# Fitting a helical minibinder to a CheY-like receiver domain

This site poses a problem of mixed chemistry. Its helices display greasy leucine, valine and phenylalanine side chains among polar and acidic ones, so a binder has to cover the former without stranding the latter away from water. The target is a CheY or CheY-like receiver domain from Bacteroidota, and the binder is an 86-residue minibinder.

Target sequence: MPVSGPILIVDNDLEDQEFISAILKEIDPAINTHCFHDGQDALVYLVTTPQQPFLILCDVKMEGMNGLELRAHINDNDFLRKKSIPFVFFSDYATQENVTKAYDLTVQGFFEKANTHDGLKAQLELAVNYWKACLHPNRYFIT

Starting binder: MSESEDLKEELRERVEELLKLARDLKNLLIKKAGGDDEKIRKAENIYEAFAERAEEIIDEAKDPEEAIEEIEILVEFAEELLERNQ

This is the structural model for those sequences.
């Protein structure tokens, strides 16, 4: 199944944003990405976009609204929660506390970023291909 | 005034309310930016995102009631962001 909406990259590190975007294009050249420096920028986009994002790849540790706060805000807002956008953490800082909190907020996955291009690409392939293989919610938000 | 004209006026009022909140949020974020050009640009982009979405809602809505409902979601969100950044 094709990627049926943009992939959002919410990460404070511009180099990581660029690496992830480039790897996603290697995986599927049709993928469009939107990058956000913090959770508030991503949240404004989610509320104002006419598009239906395919996947959110979010860092946990960010200045301003961090990833856990962003996820909590999405859960607490009926409009955003009902968009049913898969939310996966992709972070350098995978502590037991953060992983537990993330899954308490019902995220759809948590990766600790690999430190090599091949490792990072393998992780991103898993995340993207999983949702491409699923009956993705975007198929059902037509009316 | 007809019901349709009443709803169009209500829509105008709700859009004006939204744009005021978004402008207030932008101005607050610019004040907090302390001259940081990137933060100023982000604040301007936030205002434009709300304004552009409001225009799309008006252009695409089947009727004024639908548009009002969608604008109200944006109003509530802008209010929350404004409070968060106080």
């Amino acid at each position: 199944m094709p990627v049926s909406g943009p992939i959002l990259i919410v990460d404070n590190d511009l180099e990581d944003q660029e690496f992830i975007s480039a790897i996603l294009k290697e995986i599927d050249p049709a993928i469009n990405t939107h990058c956000f420096h913090d959770g508030q920028d991503a949240l404004v986009y989610l509320v104002t976009t006419p598009q239906q994002p395919f996947l959110i790849l979010c860092d946990v540790k960010m200045e301003g609204m961090n990833g856990l706060e962003l996820r909590a805000h999405i859960n607490d807002n009926d409009f955003l929660r009902k968009k049913s956008i898969p939310f996966v953490f992709f972070s350098d800082y995978a502590t037991q506390e953060n992983v537990t909190k993330a899954y308490d907020l019902t995220v759809q996955g948590f990766f600790e970023k690999a430190n090599t291009h091949d490792g990072l690409k393998a992780q991103l392939e898993l995340a993207v291909n999983y949702w491409k293989a699923c009956l993705h919610p975007n198929r059902y938000f037509i009316t | 005034m007809s019901e349709s004209e009443d709803l169009k006026e209500e829509l105008r009022e709700r859009v004006e309310e939204l744009l005021k909140l978004a402008r207030d949020l932008k101005n607050l974020l610019i004040k907090k930016a302390g001259g940081d050009d990137e933060k100023i640009r982000k604040a301007e982009n936030i205002y434009e995102a709300f304004a552009e979405r409001a225009e799309e809602i008006i252009d695409e809505a089947k009727d004024p009631e639908e548009a009002i409902e969608e604008i109200e979601i944006l109003v509530e969100f802008a209010e929350e962001l404004l409070e968060r950044n106080q």

The binder's second helix initially lies against target Asp41, Val44 and Thr48, while its third reaches Gln40, Leu43, Val47, Met65, Glu69 and Phe79. Each round makes one swap in the best design so far and compares the two. All structures and binding outcomes here are computed, not measured.

1. How does changing binder isoleucine 58 to valine affect binding? Prediction: It leaves binding about as it is. This second-helix position makes no lasting contact with the target in either form, so trimming one carbon takes nothing from the interface. Ile58 stays.

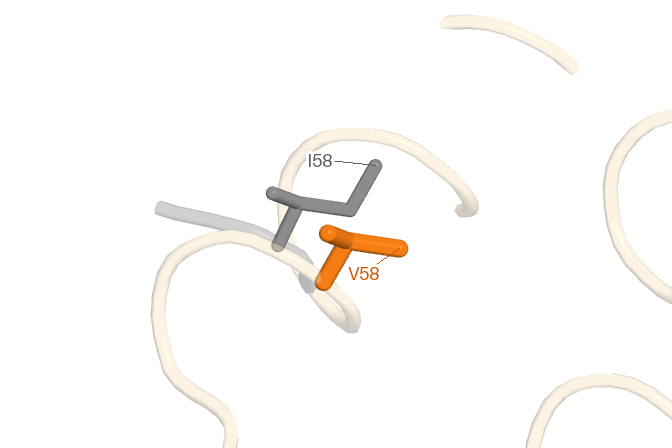
Isoleucine 58 to valine, with no target residue near enough to draw; close-ups show the old side chain in gray, the new in orange and target residues in blue. In every panel, a dashed line is a polar contact in that particular model; some don't hold up in repeat predictions, and the text doesn't count them.

2. Is binder arginine 53 to leucine tolerated without loss of affinity? Prediction: No, affinity falls sharply. Arg53, on the second helix, rests against target Thr48, whereas the leucine variant cannot be placed reliably on the target. A shorter, purely greasy side chain seems a poor substitute, and Arg53 stays.

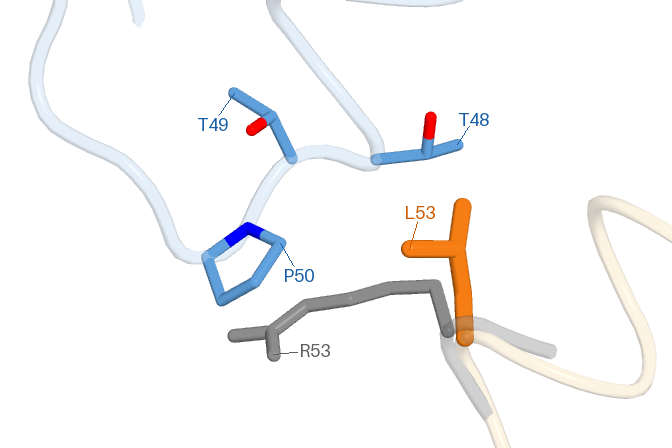
Arginine 53 to leucine, overlaid on the earlier design's pose, near target Thr48, Thr49 and Pro50.

3. Does phenylalanine 77 to valine make this a better binder? Prediction: Yes, it does. On the binder's third helix, valine meets the same target residues as the ring, Leu43 and Val47, and binder Arg84 gains a hydrogen bond to the backbone of target Gly64. A compact side chain may let the helix settle more comfortably. Val77 is carried forward.

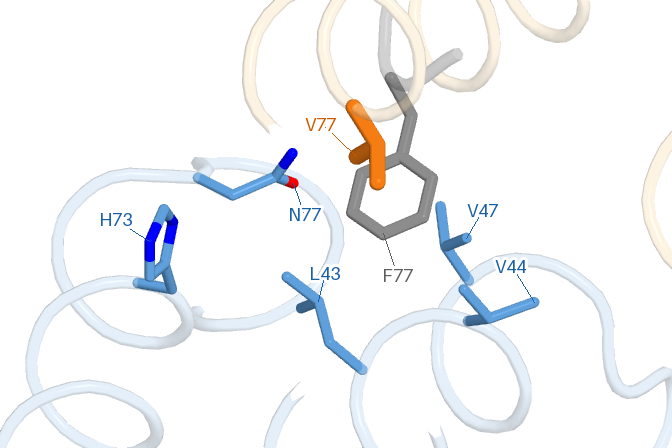
Phenylalanine 77 to valine, with target Leu43, Val44, Val47, His73 and Asn77.

4. What does binder arginine 53 to tyrosine do to binding? Prediction: It erodes binding severely. Where arginine lies against target Thr48, tyrosine leaves the whole docking arrangement uncertain. Its stiff, neutral ring apparently cannot replace a flexible, charged chain, so Arg53 remains.

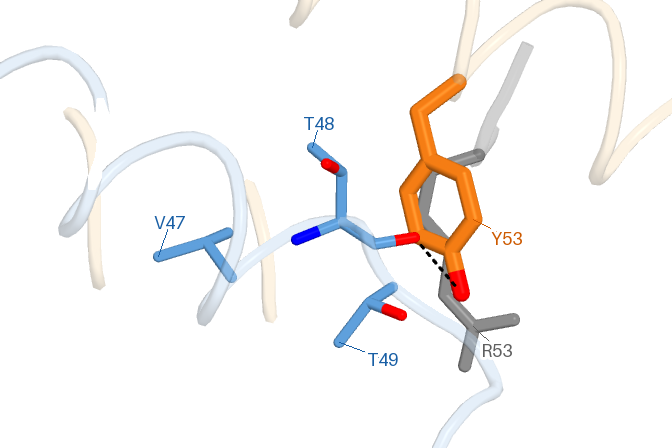
Arginine 53 to tyrosine, with target Val47, Thr48 and Thr49.

5. Can binder leucine 18 become alanine without costing affinity? Prediction: Yes, affinity is about unchanged. Neither residue engages the target from this spot on the first helix. Binder Ile73 picks up a contact with target Val47, without evident benefit, and Leu18 is kept.

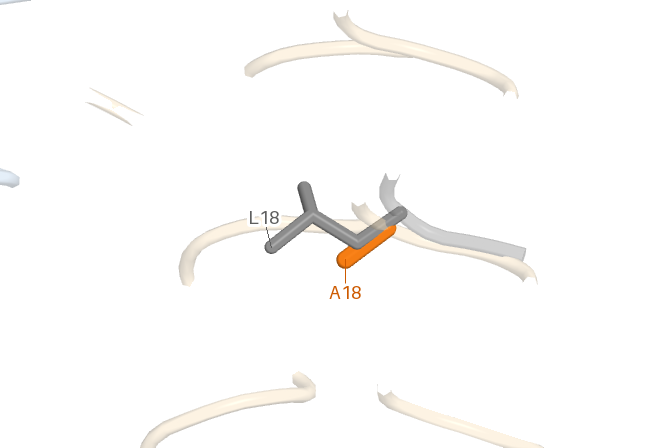
Leucine 18 to alanine, with no target residue close enough to show.

6. Does glutamate 70 to glutamine improve the binder? Prediction: No, it is much the same. The swap removes a negative charge from the binder's third helix, but neither side chain holds a steady contact with the target. Glu70 stays.

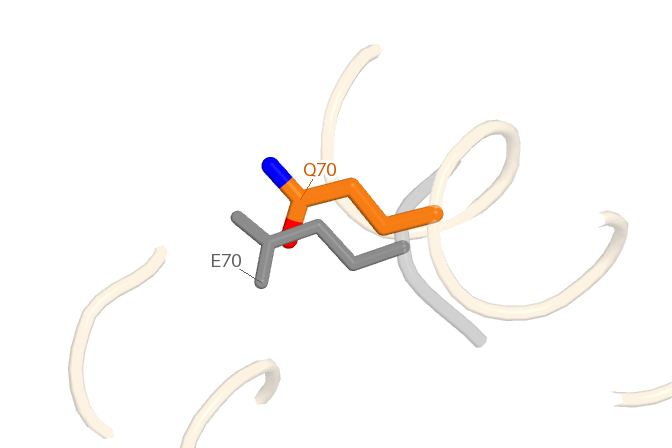
Glutamate 70 to glutamine, with no target residue within drawing range.

7. How does binder leucine 74 to asparagine change binding? Prediction: It makes little difference. Leucine on the third helix sits against target Val47, while the polar asparagine only grazes Val47 and Thr48. That hydrophobic contact seems to contribute little here, though the design keeps Leu74.

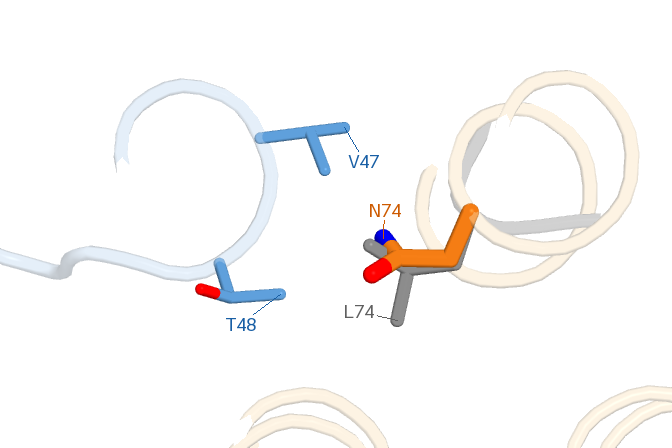
Leucine 74 to asparagine, beside target Val47 and Thr48.

8. Does affinity survive binder arginine 53 to glutamine? Prediction: No, it drops steeply. In place of arginine's contact with target Thr48, there is no dependable binding arrangement at all. Glutamine is polar and flexible but shorter and neutral, which suggests that polarity alone is insufficient. Arg53 is retained.

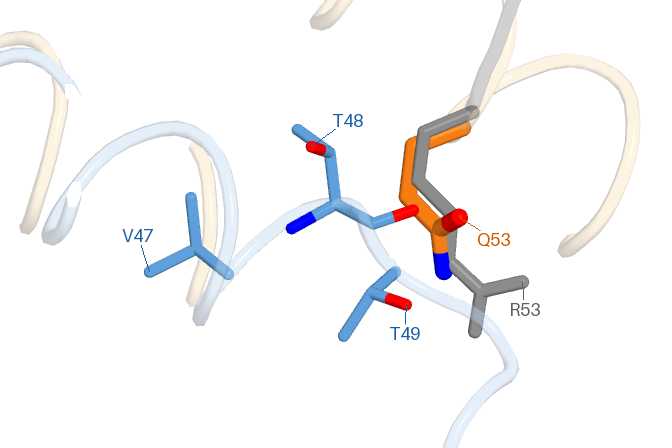
Arginine 53 to glutamine, with target Val47, Thr48 and Thr49.

9. Is the binder better with glutamate 56 changed to alanine? Prediction: No, it is about equal. From the second helix, glutamate just brushes target Thr48 and Pro50, and alanine loses even that. So faint a contact appears dispensable. Glu56 stays.

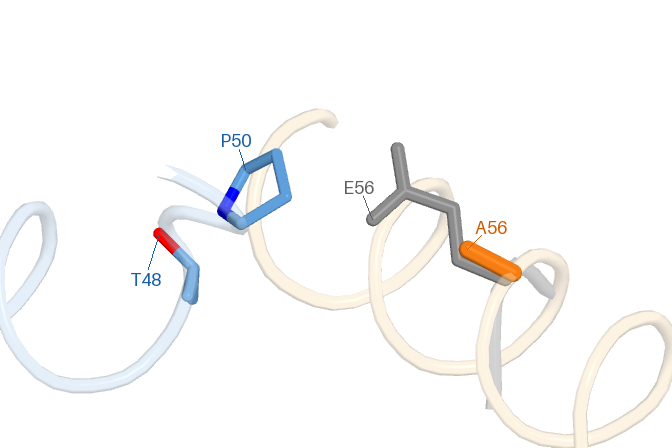
Glutamate 56 to alanine, near target Thr48 and Pro50.

10. What effect does binder glutamate 80 to leucine have on binding? Prediction: It boosts binding. This third-helix residue trades a hydrogen bond with target His73 for packing against the same histidine. An exposed hydrogen bond competes with water, so covering the ring with a nonpolar side chain may be worth more. Leu80 joins Val77 in the best design so far.

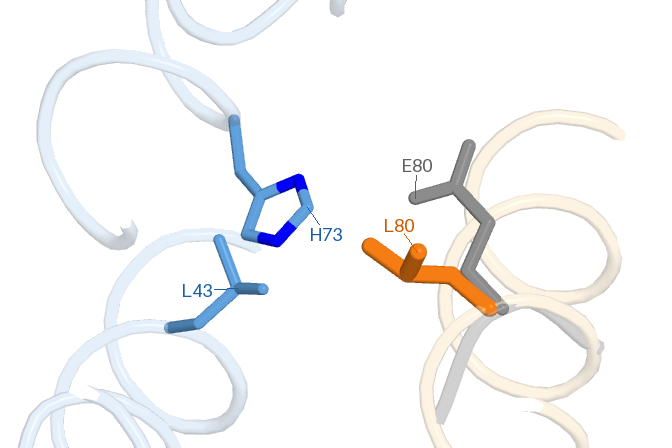
Glutamate 80 to leucine, with target Leu43 and His73.

11. Is binder arginine 53 to threonine tolerated without loss of affinity? Prediction: No, affinity is lost. Threonine still meets target Thr48, but binder Phe50 loses its own contact with that residue. The short side chain may alter how the second helix sits. Arg53 stays.

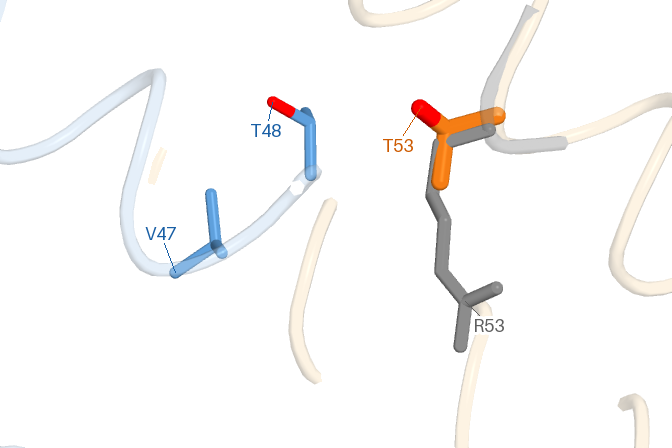
Arginine 53 to threonine, beside target Val47 and Thr48.

12. Does isoleucine 46 to threonine make a better binder? Prediction: No, there is no real difference. Both side chains reach from the binder's second helix to target Val44. Threonine shares isoleucine's branching and offers a methyl group, which may be enough here. Ile46 is kept.

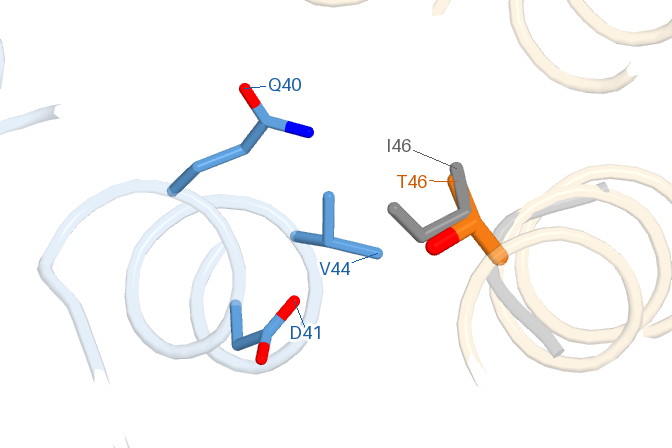
Isoleucine 46 to threonine, with target Gln40, Asp41 and Val44.

13. How does binding respond to binder arginine 53 to valine? Prediction: It weakens. Valine preserves the contact with target Thr48, so touching that residue is not the whole story. Every replacement tried lacks arginine's reach and positive charge, and either could matter, though the contacts show no salt bridge to settle the question. Arg53 remains.

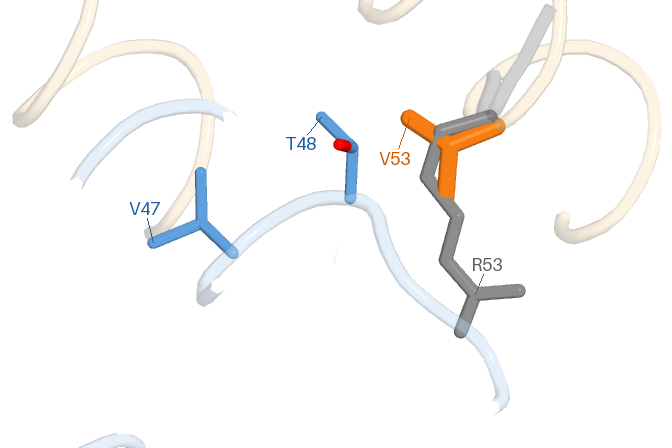
Arginine 53 to valine, beside target Val47 and Thr48.

14. Can binder proline 64 give way to leucine with affinity intact? Prediction: Yes, affinity is essentially unchanged. Leucine frees the backbone from proline's ring, but neither residue engages the target from this part of the third helix. Pro64 stays.

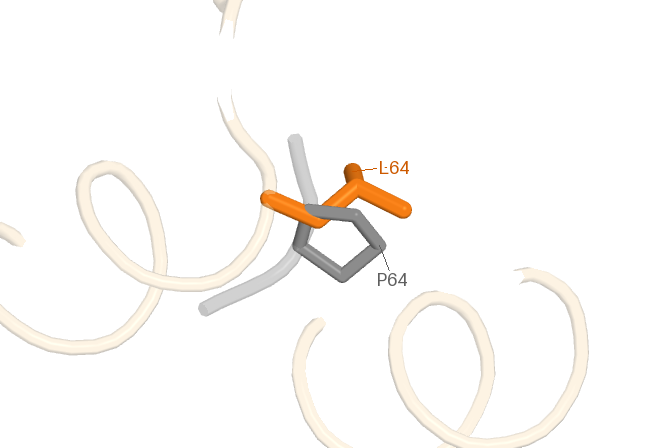
Proline 64 to leucine, with no target residue near enough to appear.

15. Does isoleucine 73 to methionine give a better binder? Prediction: No, a comparable one. Both lean from the binder's third helix onto target Phe79, and binder Leu74 adds a contact with target Thr48. Exchanging one sizeable hydrophobic side chain for another seems to matter little, so Ile73 is kept.

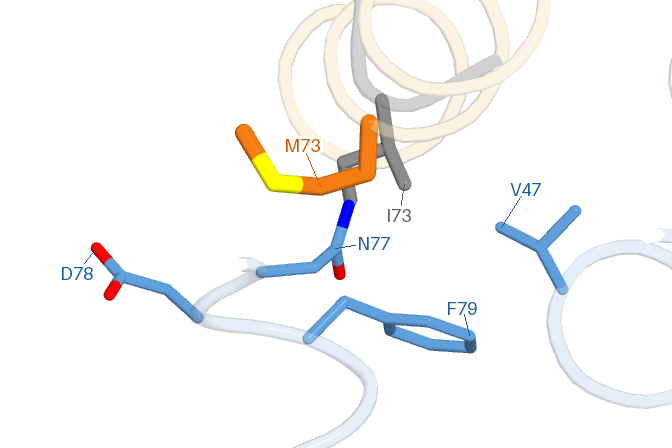
Isoleucine 73 to methionine, with target Val47, Asn77, Asp78 and Phe79.

16. What does binder isoleucine 73 to glycine do to binding? Prediction: It strengthens binding. The position gives up its packing against target Phe79, and its backbone hydrogen-bonds to target Asn77. Binder Glu70 now meets Phe79, binder Arg53 reaches target Pro50, and binder Phe50 exchanges target Val44 for Val47. Glycine usually destabilizes helices, but removing the side chain may allow a closer approach here. Gly73 is carried forward with Val77 and Leu80.

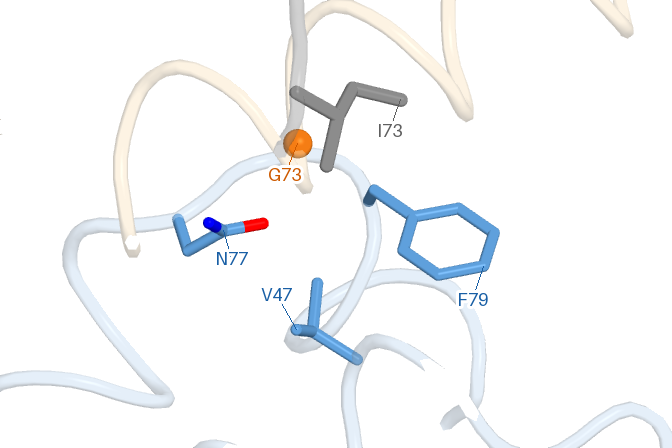
Isoleucine 73 to glycine, with target Val47, Asn77 and Phe79.

17. Is binder valine 77 to isoleucine tolerated without loss of affinity? Prediction: Yes, with affinity about level. Isoleucine keeps target Leu43 and Val47 and extends to the target's Asn77 and Leu80, while binder Lys42 gains packing against target Asp41. There seems to be room for an extra carbon but no reward for it. Val77 stays.

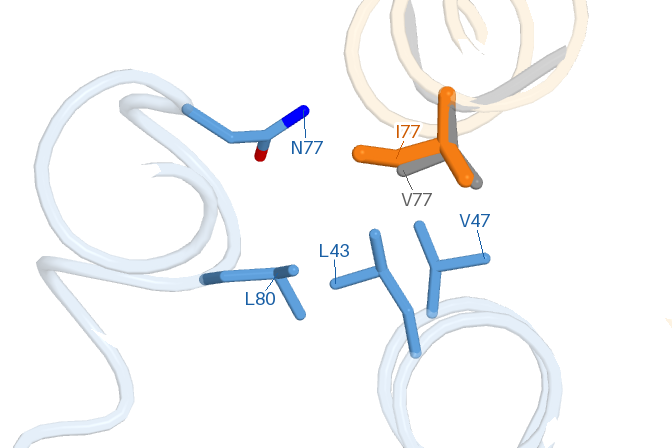
Valine 77 to isoleucine, with target Leu43, Val47, Asn77 and Leu80.

18. With Gly73 in place, does glutamate 70 to glutamine make a better binder? Prediction: No, it is little different. Binder position 70 now lies against target Phe79 with either side chain, and in the variant binder Leu74 also meets that ring. The contact probably depends on the shape the two residues share more than on charge. Glu70 remains.

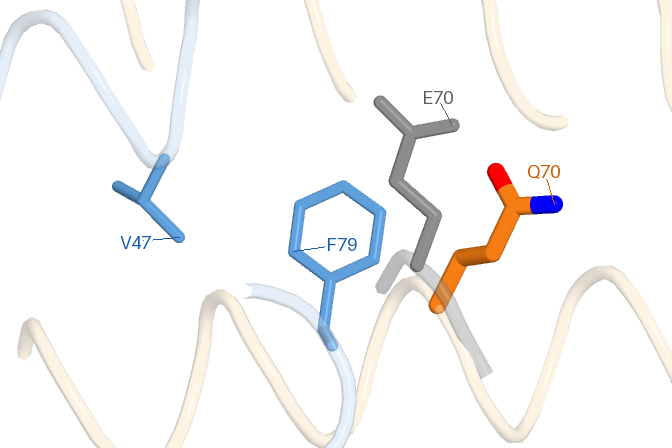
Glutamate 70 to glutamine, near target Val47 and Phe79.

19. How does binder glutamate 65 to proline affect binding? Prediction: It leaves binding much as it was. Proline can disrupt a helix, but it is often accommodated near the beginning of one, as here in the third helix. Neither residue has a lasting target contact, and Glu65 stays.

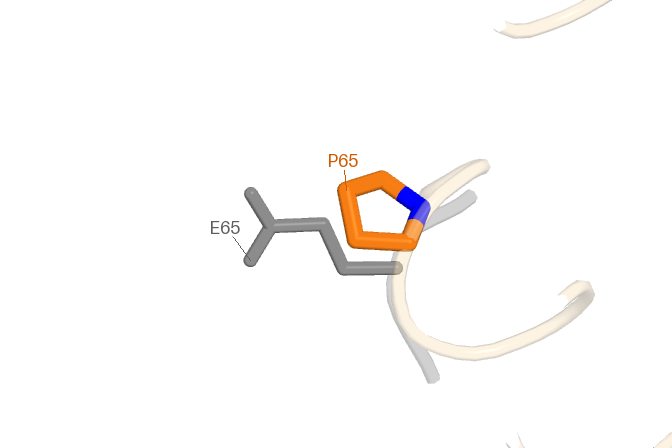
Glutamate 65 to proline, with no target residue close enough to draw.

The best design overall comes from round 16 and combines isoleucine 73 to glycine, phenylalanine 77 to valine and glutamate 80 to leucine. It is predicted to bind far better than the starting design, with a confidently modelled interface.

Final binder: MSESEDLKEELRERVEELLKLARDLKNLLIKKAGGDDEKIRKAENIYEAFAERAEEIIDEAKDPEEAIEEIEGLVEVAELLLERNQ

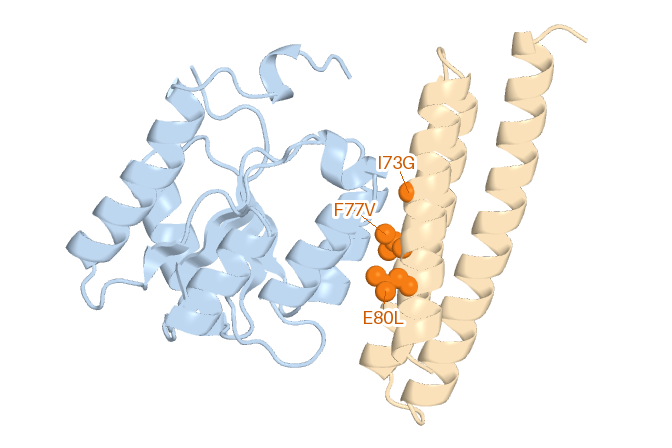
The final complex, with the target in pale blue, the binder in pale orange and side chains that differ from the start as orange spheres.

So what does this target want? The predictions favor a close-fitting third helix on the binder: glycine at 73, whose backbone bonds to target Asn77; valine or isoleucine at 77, against target Leu43 and Val47; and leucine at 80, against target His73. On the second helix they favor arginine at 53, beside target Thr48 and Pro50.

Around these, the modelled interface has salt bridges from binder Lys42 to target Asp41 and from binder Arg84 to target Glu69, plus a hydrogen bond from binder Asn85 to target Gln40. Binder Ala49, Phe50 and Leu81 supply packing. None of these residues is swapped, so their individual worth is untested. Binder positions 46, 70 and 74 touch the target but accept the substitutes tried, and swaps away from the interface bring no predicted gain.

Above all, the predictions argue against replacing binder Arg53 with leucine, tyrosine, glutamine, threonine or valine. They also disfavor a sizeable side chain at binder position 73, phenylalanine at 77 and glutamate at 80.